The target is an alkyl hydroperoxide reductase/thiol-specific antioxidant/Mal allergen protein from Nitrosopumilus.

Target sequence: MNDKLTKLPHDLPIPKNDGKASHLLGRQIPNLILPSTKNSFFDLSAIEKKYGILYFFPMMNMPEKDLPQGWNDIPGARGCTPQNISVTKHIIELEKHDAMPIGISSQPIADLEQLSTLRNFSQILVSDNKLEFQKKLNVPVFAVDGNTLYKRLTLIVKNSKIIKVFYPVFPPDEHIFEILKWLEKENEN

Starting minibinder sequence: PVDFSDPEELRAEIDRLAELAEDGDSAAIRQLQAYKAEANRLAREGKFDNRELHMRLYDYSAA

Computed backbone of the complex, before any changes:
């Protein structure tokens, strides 16, 4: 079902590190319970695996909706669908590291549920429609067409503490290998 | 311009662009985006109802 996804355009603008995530390392994940696929709600502060891989993404396009104006020209915006497919493709490798991937977007839960069913995603997707992570942790965002969306960012969490920050994330469809490489190195010795 | 009311012509055009897009051809990907936007517009007007081809445009232009 997910086998024929188009690669990302070769000419996407590369996001620059704007320093907006430099405060996150070492911070505690807030006590948030948010709507999620596969469950009604998910508690982001009570991850049962050794590692939580909290990856934030702007938004996945819906079948019946047009992309926001200028989407291909906003650095880091395009690539959410191939990123999420790449997480599903490598979920067994994440499980071998006792790591749980959790995708976080400001999209409504109904949209994430539709996409999870359509694409058969294996991982939980969490709807932070009210931007609670921005409010509590100042996670970076951007605005397009009157919507506020998360910038692409990955937090590796252990014992509710952020132990690794990936920001900026690019390219989004290859980022899973960066995560897996970090997990392999972390588990050495 | 491809005729959205001719499913064989539209399918052939999507297939041609998809082969280019599978290798990251930016012009092909942008053309598929444009066709997906046109399919959305025509569907809202009741002038396009081919779900298979609509979803293929979505899949090959997914973001």
């Amino acid at each position: 079902m997910n086998d024929k996804l188009t690669k990302l355009p070769h000419d996407l603008p590369i996001p620059k590190n704007d320093g907006k995530a430099s405060h996150l390392l070492g911070r505690q994940i807030p006590n948030l319970i948010l709507p999620s696929t596969k469950n009604s709600f998910f508690d982001l502060s009570a991850i049962e695996k050794k590692y939580g891989i909290l990856y934030f993404f702007p938004m996945m396009n819906m079948p019946e909706k047009d992309l926001p104006q200028g989407w291909n020209d906003i650095p880091g915006a395009r690539g959410c669908t191939p990123q999420n497919i790449s997480v599903t493709k490598h979920i067994i490798e994440l499980e071998k590291h006792d790591a749980m991937p959790i995708g976080i977007s400001s999209q409504p839960i109904a949209d994430l549920e539709q996409l999870s069913t359509l694409r058969n995603f294996s991982q939980i997707l969490v709807s932070d429609n009210k931007l609670e992570f921005q409010k509590k942790l100042n996670v970076p965002v951007f605005a397009v067409d009157g919507n506020t969306l998360y910038k692409r960012l990955t937090l590796i969490v252990k014992n509710s503490k952020i132990i690794k920050v990936f920001y900026p994330v690019f390219p989004p469809d290859e980022h899973i290998f960066e995560i897996l490489k970090w997990l392999e190195k972390e588990n050495e010795n | 311009p491809v005729d959205f009311s001719d499913p064989e012509e539209l399918r052939a055009e999507i297939d041609r662009l998809a082969e280019l897009a599978e290798d990251g051809d930016s012009a092909a990907i942008r053309q598929l985006q444009a066709y997906k936007a046109e399919a959305n517009r025509l569907a809202r007007e009741g002038k396009f109802d081919n779900r298979e081809l609509h979803m293929r445009l979505y899949d090959y232009s997914a973001a």

All structures, and all gains, losses and ties in binding, are computed rather than measured.

E22R, applied to the starting binder, yields a much looser predicted binder of the target. E22, in binder helix 1, forms a salt bridge with target K4, whereas the mutant cannot be placed reliably on the target. The likely cause is that, in this setting, an attraction becomes a meeting of two positive charges. The starting design remains the current lead.

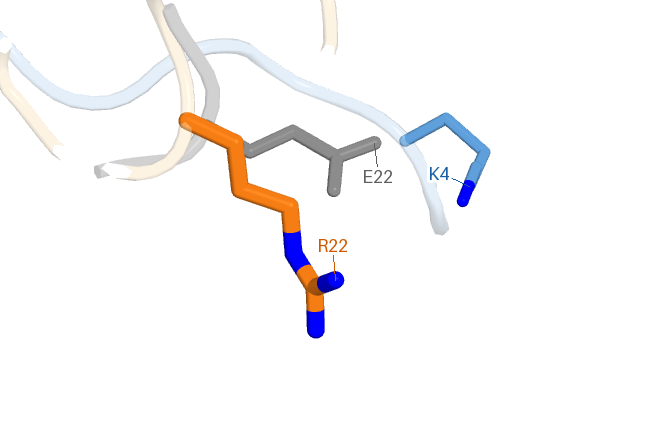
E22R is overlaid on the earlier pose near target K4, with the old side chain gray, the new one orange and target residues blue. Throughout, dashed lines are the polar contacts of just the one model drawn; the description keeps to bonds found in a majority of the models.

The binder with R30K should, by prediction, bind far less avidly than the current lead. R30, in binder helix 2, forms a salt bridge with target D11, and the mutant has no well-defined binding mode. Because lysine keeps the charge, the site seems to depend on arginine's reach or its broad, hydrogen-bonding guanidinium group.

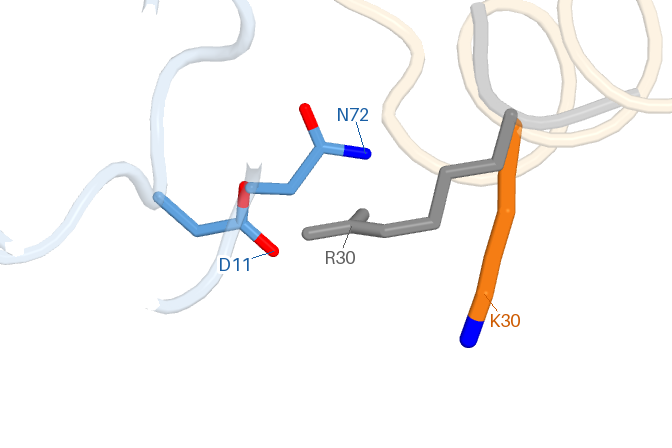
R30K is overlaid on the earlier pose near target D11 and N72.

It would seem that G24N/H54F leaves computed affinity much lower. Binder loop residue G24 only grazes target K7 through H10, and H54 in helix 3 only grazes target P63. No convincing complex emerges, and these faint contacts do not explain why. Neither replacement is kept.

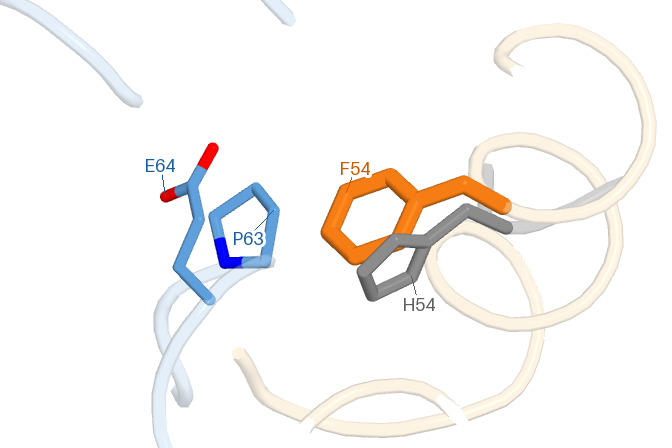
H54F is overlaid on the earlier pose near target P63 and E64.

As a variant of the current lead, Q33Y is predicted to be a much weaker binder. Q33, in binder helix 2, rests against target L67 and hydrogen-bonds to target N72 and R78. The mutant's placement is uncertain, so perhaps tyrosine gives up the amide's bonds without fitting well enough to compensate.

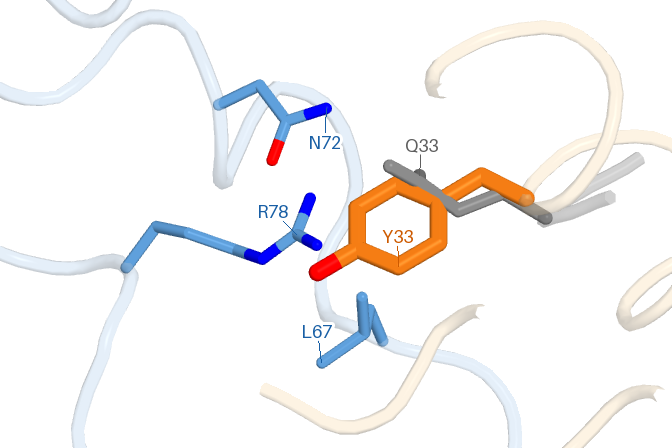
Q33Y is shown with target L67, N72 and R78.

Seemingly, the A18V/Q33W/E38Q/R51P mutant's modelled affinity is higher than that of the current lead, and all four replacements are carried forward. Binder W33 trades the glutamine's contacts for packing against target P9, L12, N72 and R78. Binder positions 18 and 38 make no lasting contact before or after, and R51P removes a salt bridge from helix 3 to target E64. Binder E22 and I29 gain contacts with target K7, while binder D23, S26 and K36 lose contacts with target H10, D11 and P63, respectively. The broad indole ring is a plausible source of the gain, but its effect is not isolated.

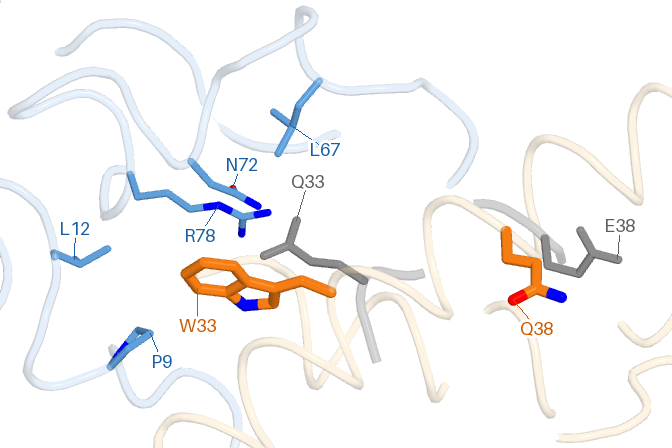
Q33W and E38Q are shown with target P9, L12, L67, N72 and R78.

With W33F/Y58E/A62L/A63F in place, the binder is expected to underperform the current lead by a wide margin, and it lacks a dependable pose. The ring at binder position 33 shrinks, and a charge replaces Y58 of helix 3, which lies against target N61, M62, P63, L118 and R119. In the binder's tail, A62 and A63, which touch target T81 and T6 respectively, grow bulkier. Lost packing and crowding could both contribute.

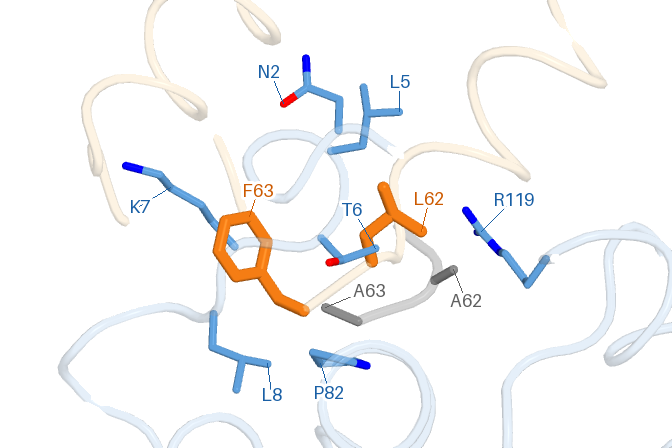
A63F and A62L are overlaid on the earlier pose near target L5, T6, K7, L8 and P82.

I29V, applied to the current lead, yields a binder of roughly equivalent predicted strength and is not kept. The shorter helix 2 side chain still meets target P9 but no longer packs against target K7, suggesting that the latter contact adds little.

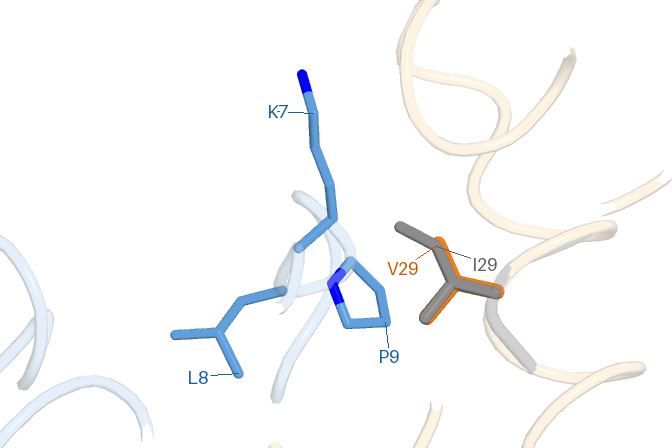
I29V is shown with target K7, L8 and P9.

The binder with S26L/D59Q is expected to bind far less avidly than the current lead. In binder helix 2, S26 touches target P9 and hydrogen-bonds to the backbone of target H10; leucine lies against target P9, H10 and D11 but cannot supply that bond. In helix 3, D59Q reduces a salt bridge with target R119 to a glancing contact, and binder I29 also loses its packing with target K7. The added packing may not repay the combined losses, though neither replacement can be blamed alone.

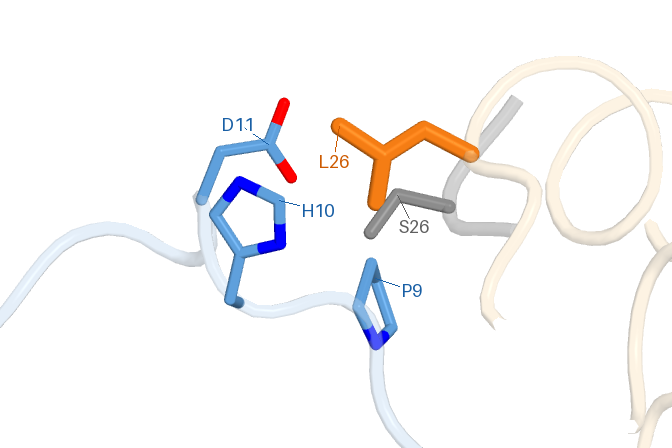
S26L is shown with target P9, H10 and D11.

It would seem that R30A/R44M/Y60L/S61H leaves predicted affinity sharply lower, with no clear docking position. The salt bridges from binder R30 to target D11 and from binder R44 to target D66 are both removed. Also altered are binder Y60, which rests on target L5, and binder S61, whose backbone hydrogen-bonds to target N61 and R78. Losing the charge pairs is a reasonable explanation, consistent with R30K.

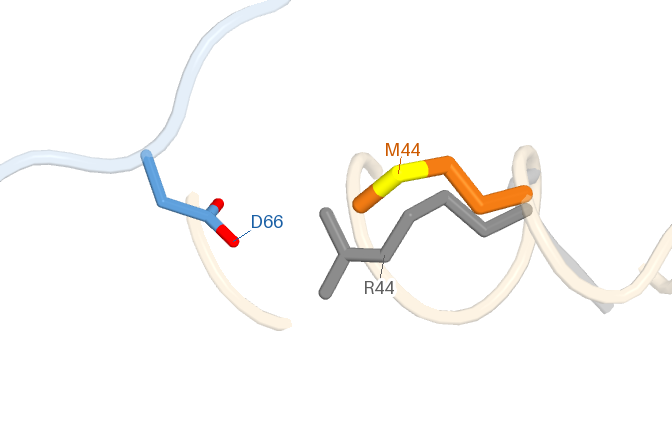
R44M is overlaid on the earlier pose near target D66.

As a variant of the current lead, K36T/M55V/Y58F/A63S is computed to be about equally effective and is not adopted. Binder T36 gives up the lysine's hydrogen bonds to the target loop spanning N61 to K65, and binder V55 makes no lasting contact. Binder F58 keeps the ring's packing but loses the bond to the target N61 backbone. Binder S63 moves from target T6 to M60, N61 and L67, hydrogen-bonding to target N61, G79 and T81. Gains and losses may cancel, or each may be small.

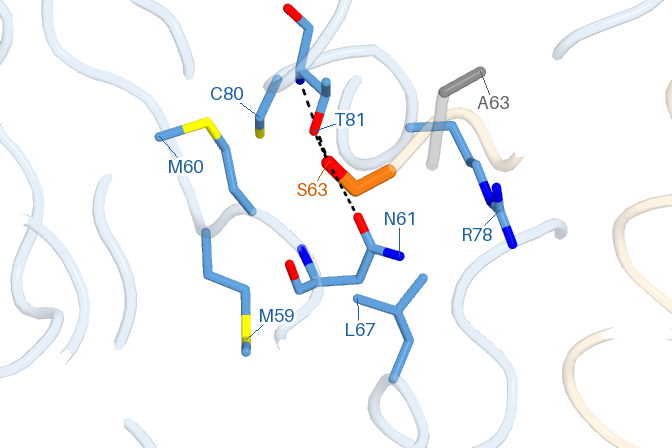
A63S is shown with target M60, N61, L67, C80 and T81.

Seemingly, the S26P/N40R/M55D/Y58F mutant's predicted affinity is far below that of the current lead, and its orientation is unresolved. Binder S26 and Y58 lose their hydrogen-bonding hydroxyls. Binder N40, which fits against target E64 and bonds to target K65 and D66, becomes much longer, and M55D puts a charge near target P63. Since Y58F also appears in a neutral mutant, the other replacements are likelier causes.

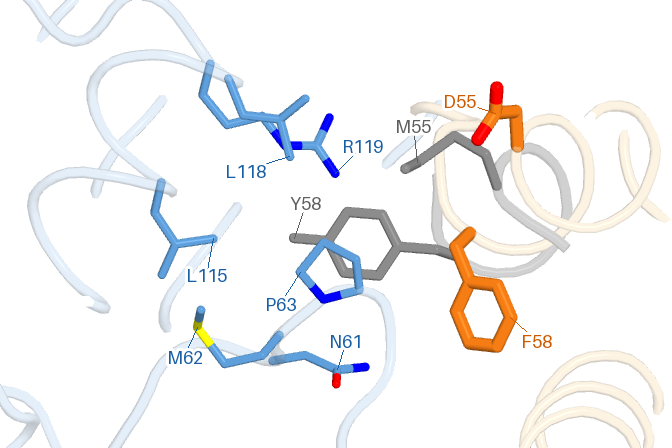
Y58F and M55D are overlaid on the earlier pose near target N61, M62, P63, L118 and R119.

With K36E in place, the binder is predicted to outperform the current lead, and so succeeds it. In binder helix 2, K36 hydrogen-bonds to target N61 and the backbone of target M62, P63 and K65, whereas glutamate merely brushes N61. These local contacts do not explain the gain. The binder may seat itself better overall, as its H54 now meets target E64 and its A62 shifts from target T81 to T6 and P82.

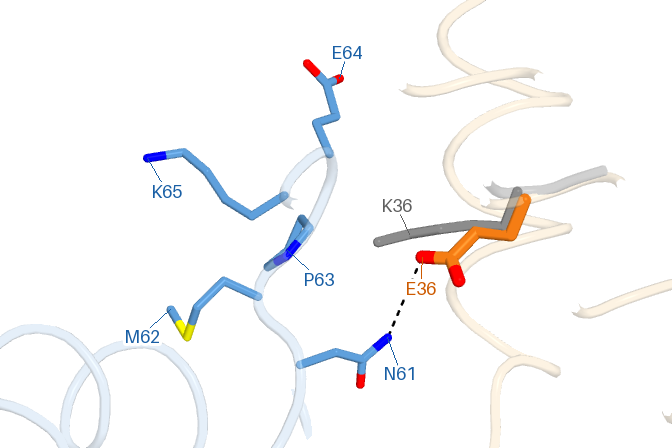
K36E is shown with target N61, M62, P63, E64 and K65.

E22R/D59S, applied to this binder, yields a tighter predicted binder and becomes the current lead. Binder S59 exchanges the salt bridge with target R119 for packing against target K4, while binder R22 only skims target K7. Binder A21 gains contact with target T6, as do binder M55 and Y58 with target M1, although the tail loses a backbone bond to target R78 and a contact with target T6. E22R may be tolerated now because the glutamate it replaces only packs against target K4, with no salt bridge left to lose. A closer fit to the target's N-terminus could explain the gain, which cannot be assigned to either replacement.

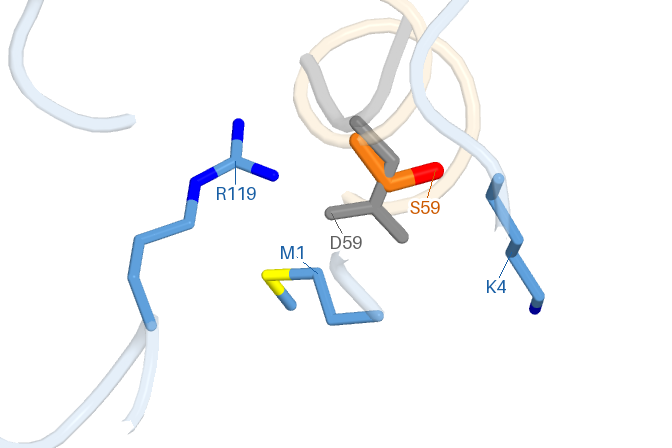
D59S is shown with target M1, K4 and R119.

The binder with S26P should, as modelled, bind about as avidly as the current lead, which is retained. Proline rests on target H10 in place of serine's hydrogen bond there and its contact with target P9, and binder W33 slips off target L12. That hydrogen bond thus appears dispensable here, perhaps because proline suits the start of a helix.

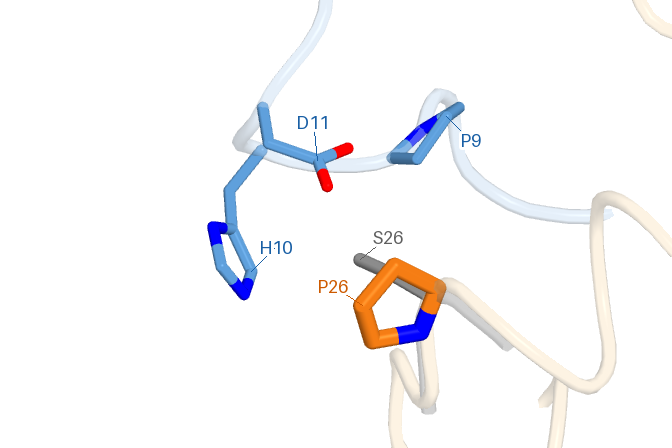
S26P is shown with target P9, H10 and D11.

It would seem that R30E/W33Y/R44Y/A62K leaves computed affinity far lower, without a credible complex. R30E sets an acid opposite target D11, R44Y removes the charge paired with target D66, and W33Y brings back a ring that fares poorly on its own. Binder A62, tucked against target L8 and P82, becomes long and charged. Any of these could be costly.

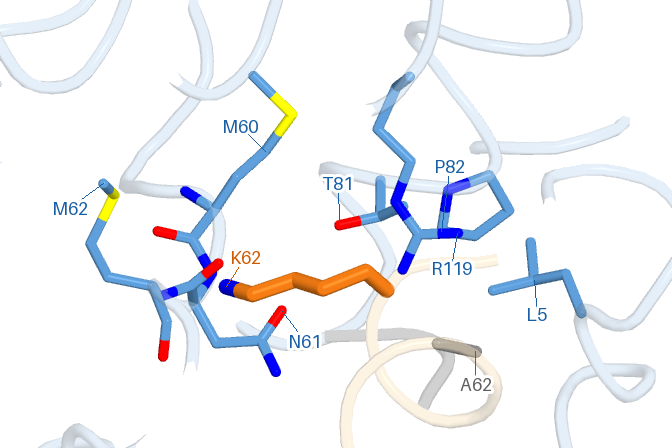
A62K is overlaid on the earlier pose near target L5, N61, T81, P82 and R119.

As a variant of the current lead, W33D/E36S/H54Y/A62D is a much weaker binder by prediction and has no settled pose. Aspartates replace binder W33 and A62, both of which cover target proline and leucine side chains, where burying a charge is probably unfavorable. Binder E36, by now hydrogen-bonded to target N61, and binder H54, against target E64, also change and may share the blame.

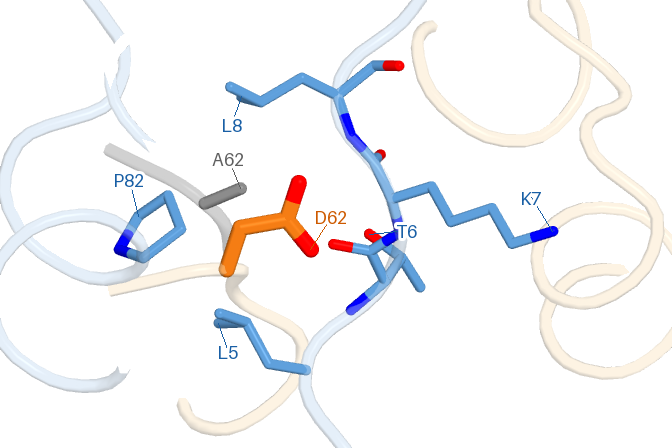
A62D is overlaid on the earlier pose near target L5, T6, K7, L8 and P82.

Seemingly, the G24S/R30Q/L32D/S61P mutant's expected affinity is much lower than that of the current lead, and where it sits is unclear. R30Q forfeits the salt bridge with target D11, and S61P stiffens the tail at a residue that hydrogen-bonds to target N61 and R78. Binder G24 and L32 hardly reach the target, though a charge at position 32 might disturb the binder's own fold.

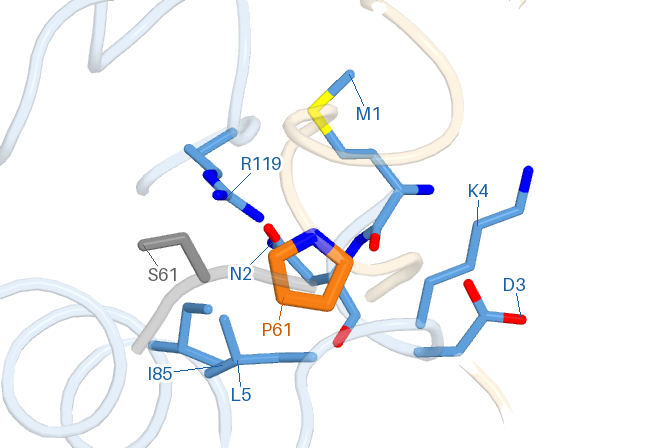
S61P is overlaid on the earlier pose near target M1 through L5, I85 and R119.

The best design overall is A18V/E22R/Q33W/K36E/E38Q/R51P/D59S, which has a confidently modelled interface and is predicted to bind far better than the starting design.

Final sequence: PVDFSDPEELRAEIDRLVELARDGDSAAIRQLWAYEAQANRLAREGKFDNPELHMRLYSYSAA

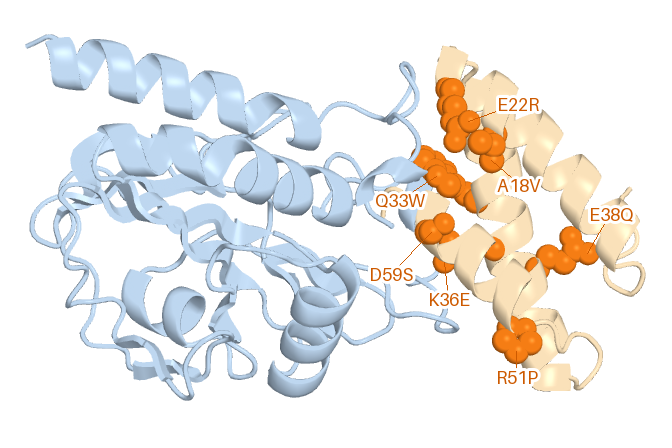
The whole final complex is shown with the target pale blue, the binder pale orange and side chains that differ from the start as orange spheres.

The predictions favor a binder whose helix 2 covers target P9 and L12 and pairs with the target's acids. This means tryptophan at binder position 33, isoleucine or valine at 29, and arginine at 30 facing target D11. Binder N40 and R44 hold target D66, although neither is varied alone. Glutamate is preferred to lysine at binder position 36, and position 26 accepts serine or proline.

In helix 3 and the tail, the favored designs keep an aromatic ring at binder position 58 against target M62, P63, L118 and R119. In the best of them, binder M55, S59 and Y60 meet the target's N-terminal segment, while small residues at binder positions 61 to 63 hydrogen-bond to target N61 and R78 through C80.

The clearest things to avoid are lysine at binder position 30, tyrosine at 33, and reversing the charge at 22 while it forms a salt bridge with target K4. Mutants with several replacements also argue, less directly, against other substitutes for binder R30, acids at its packing positions 33, 55 and 58, and bulky or charged residues at 62.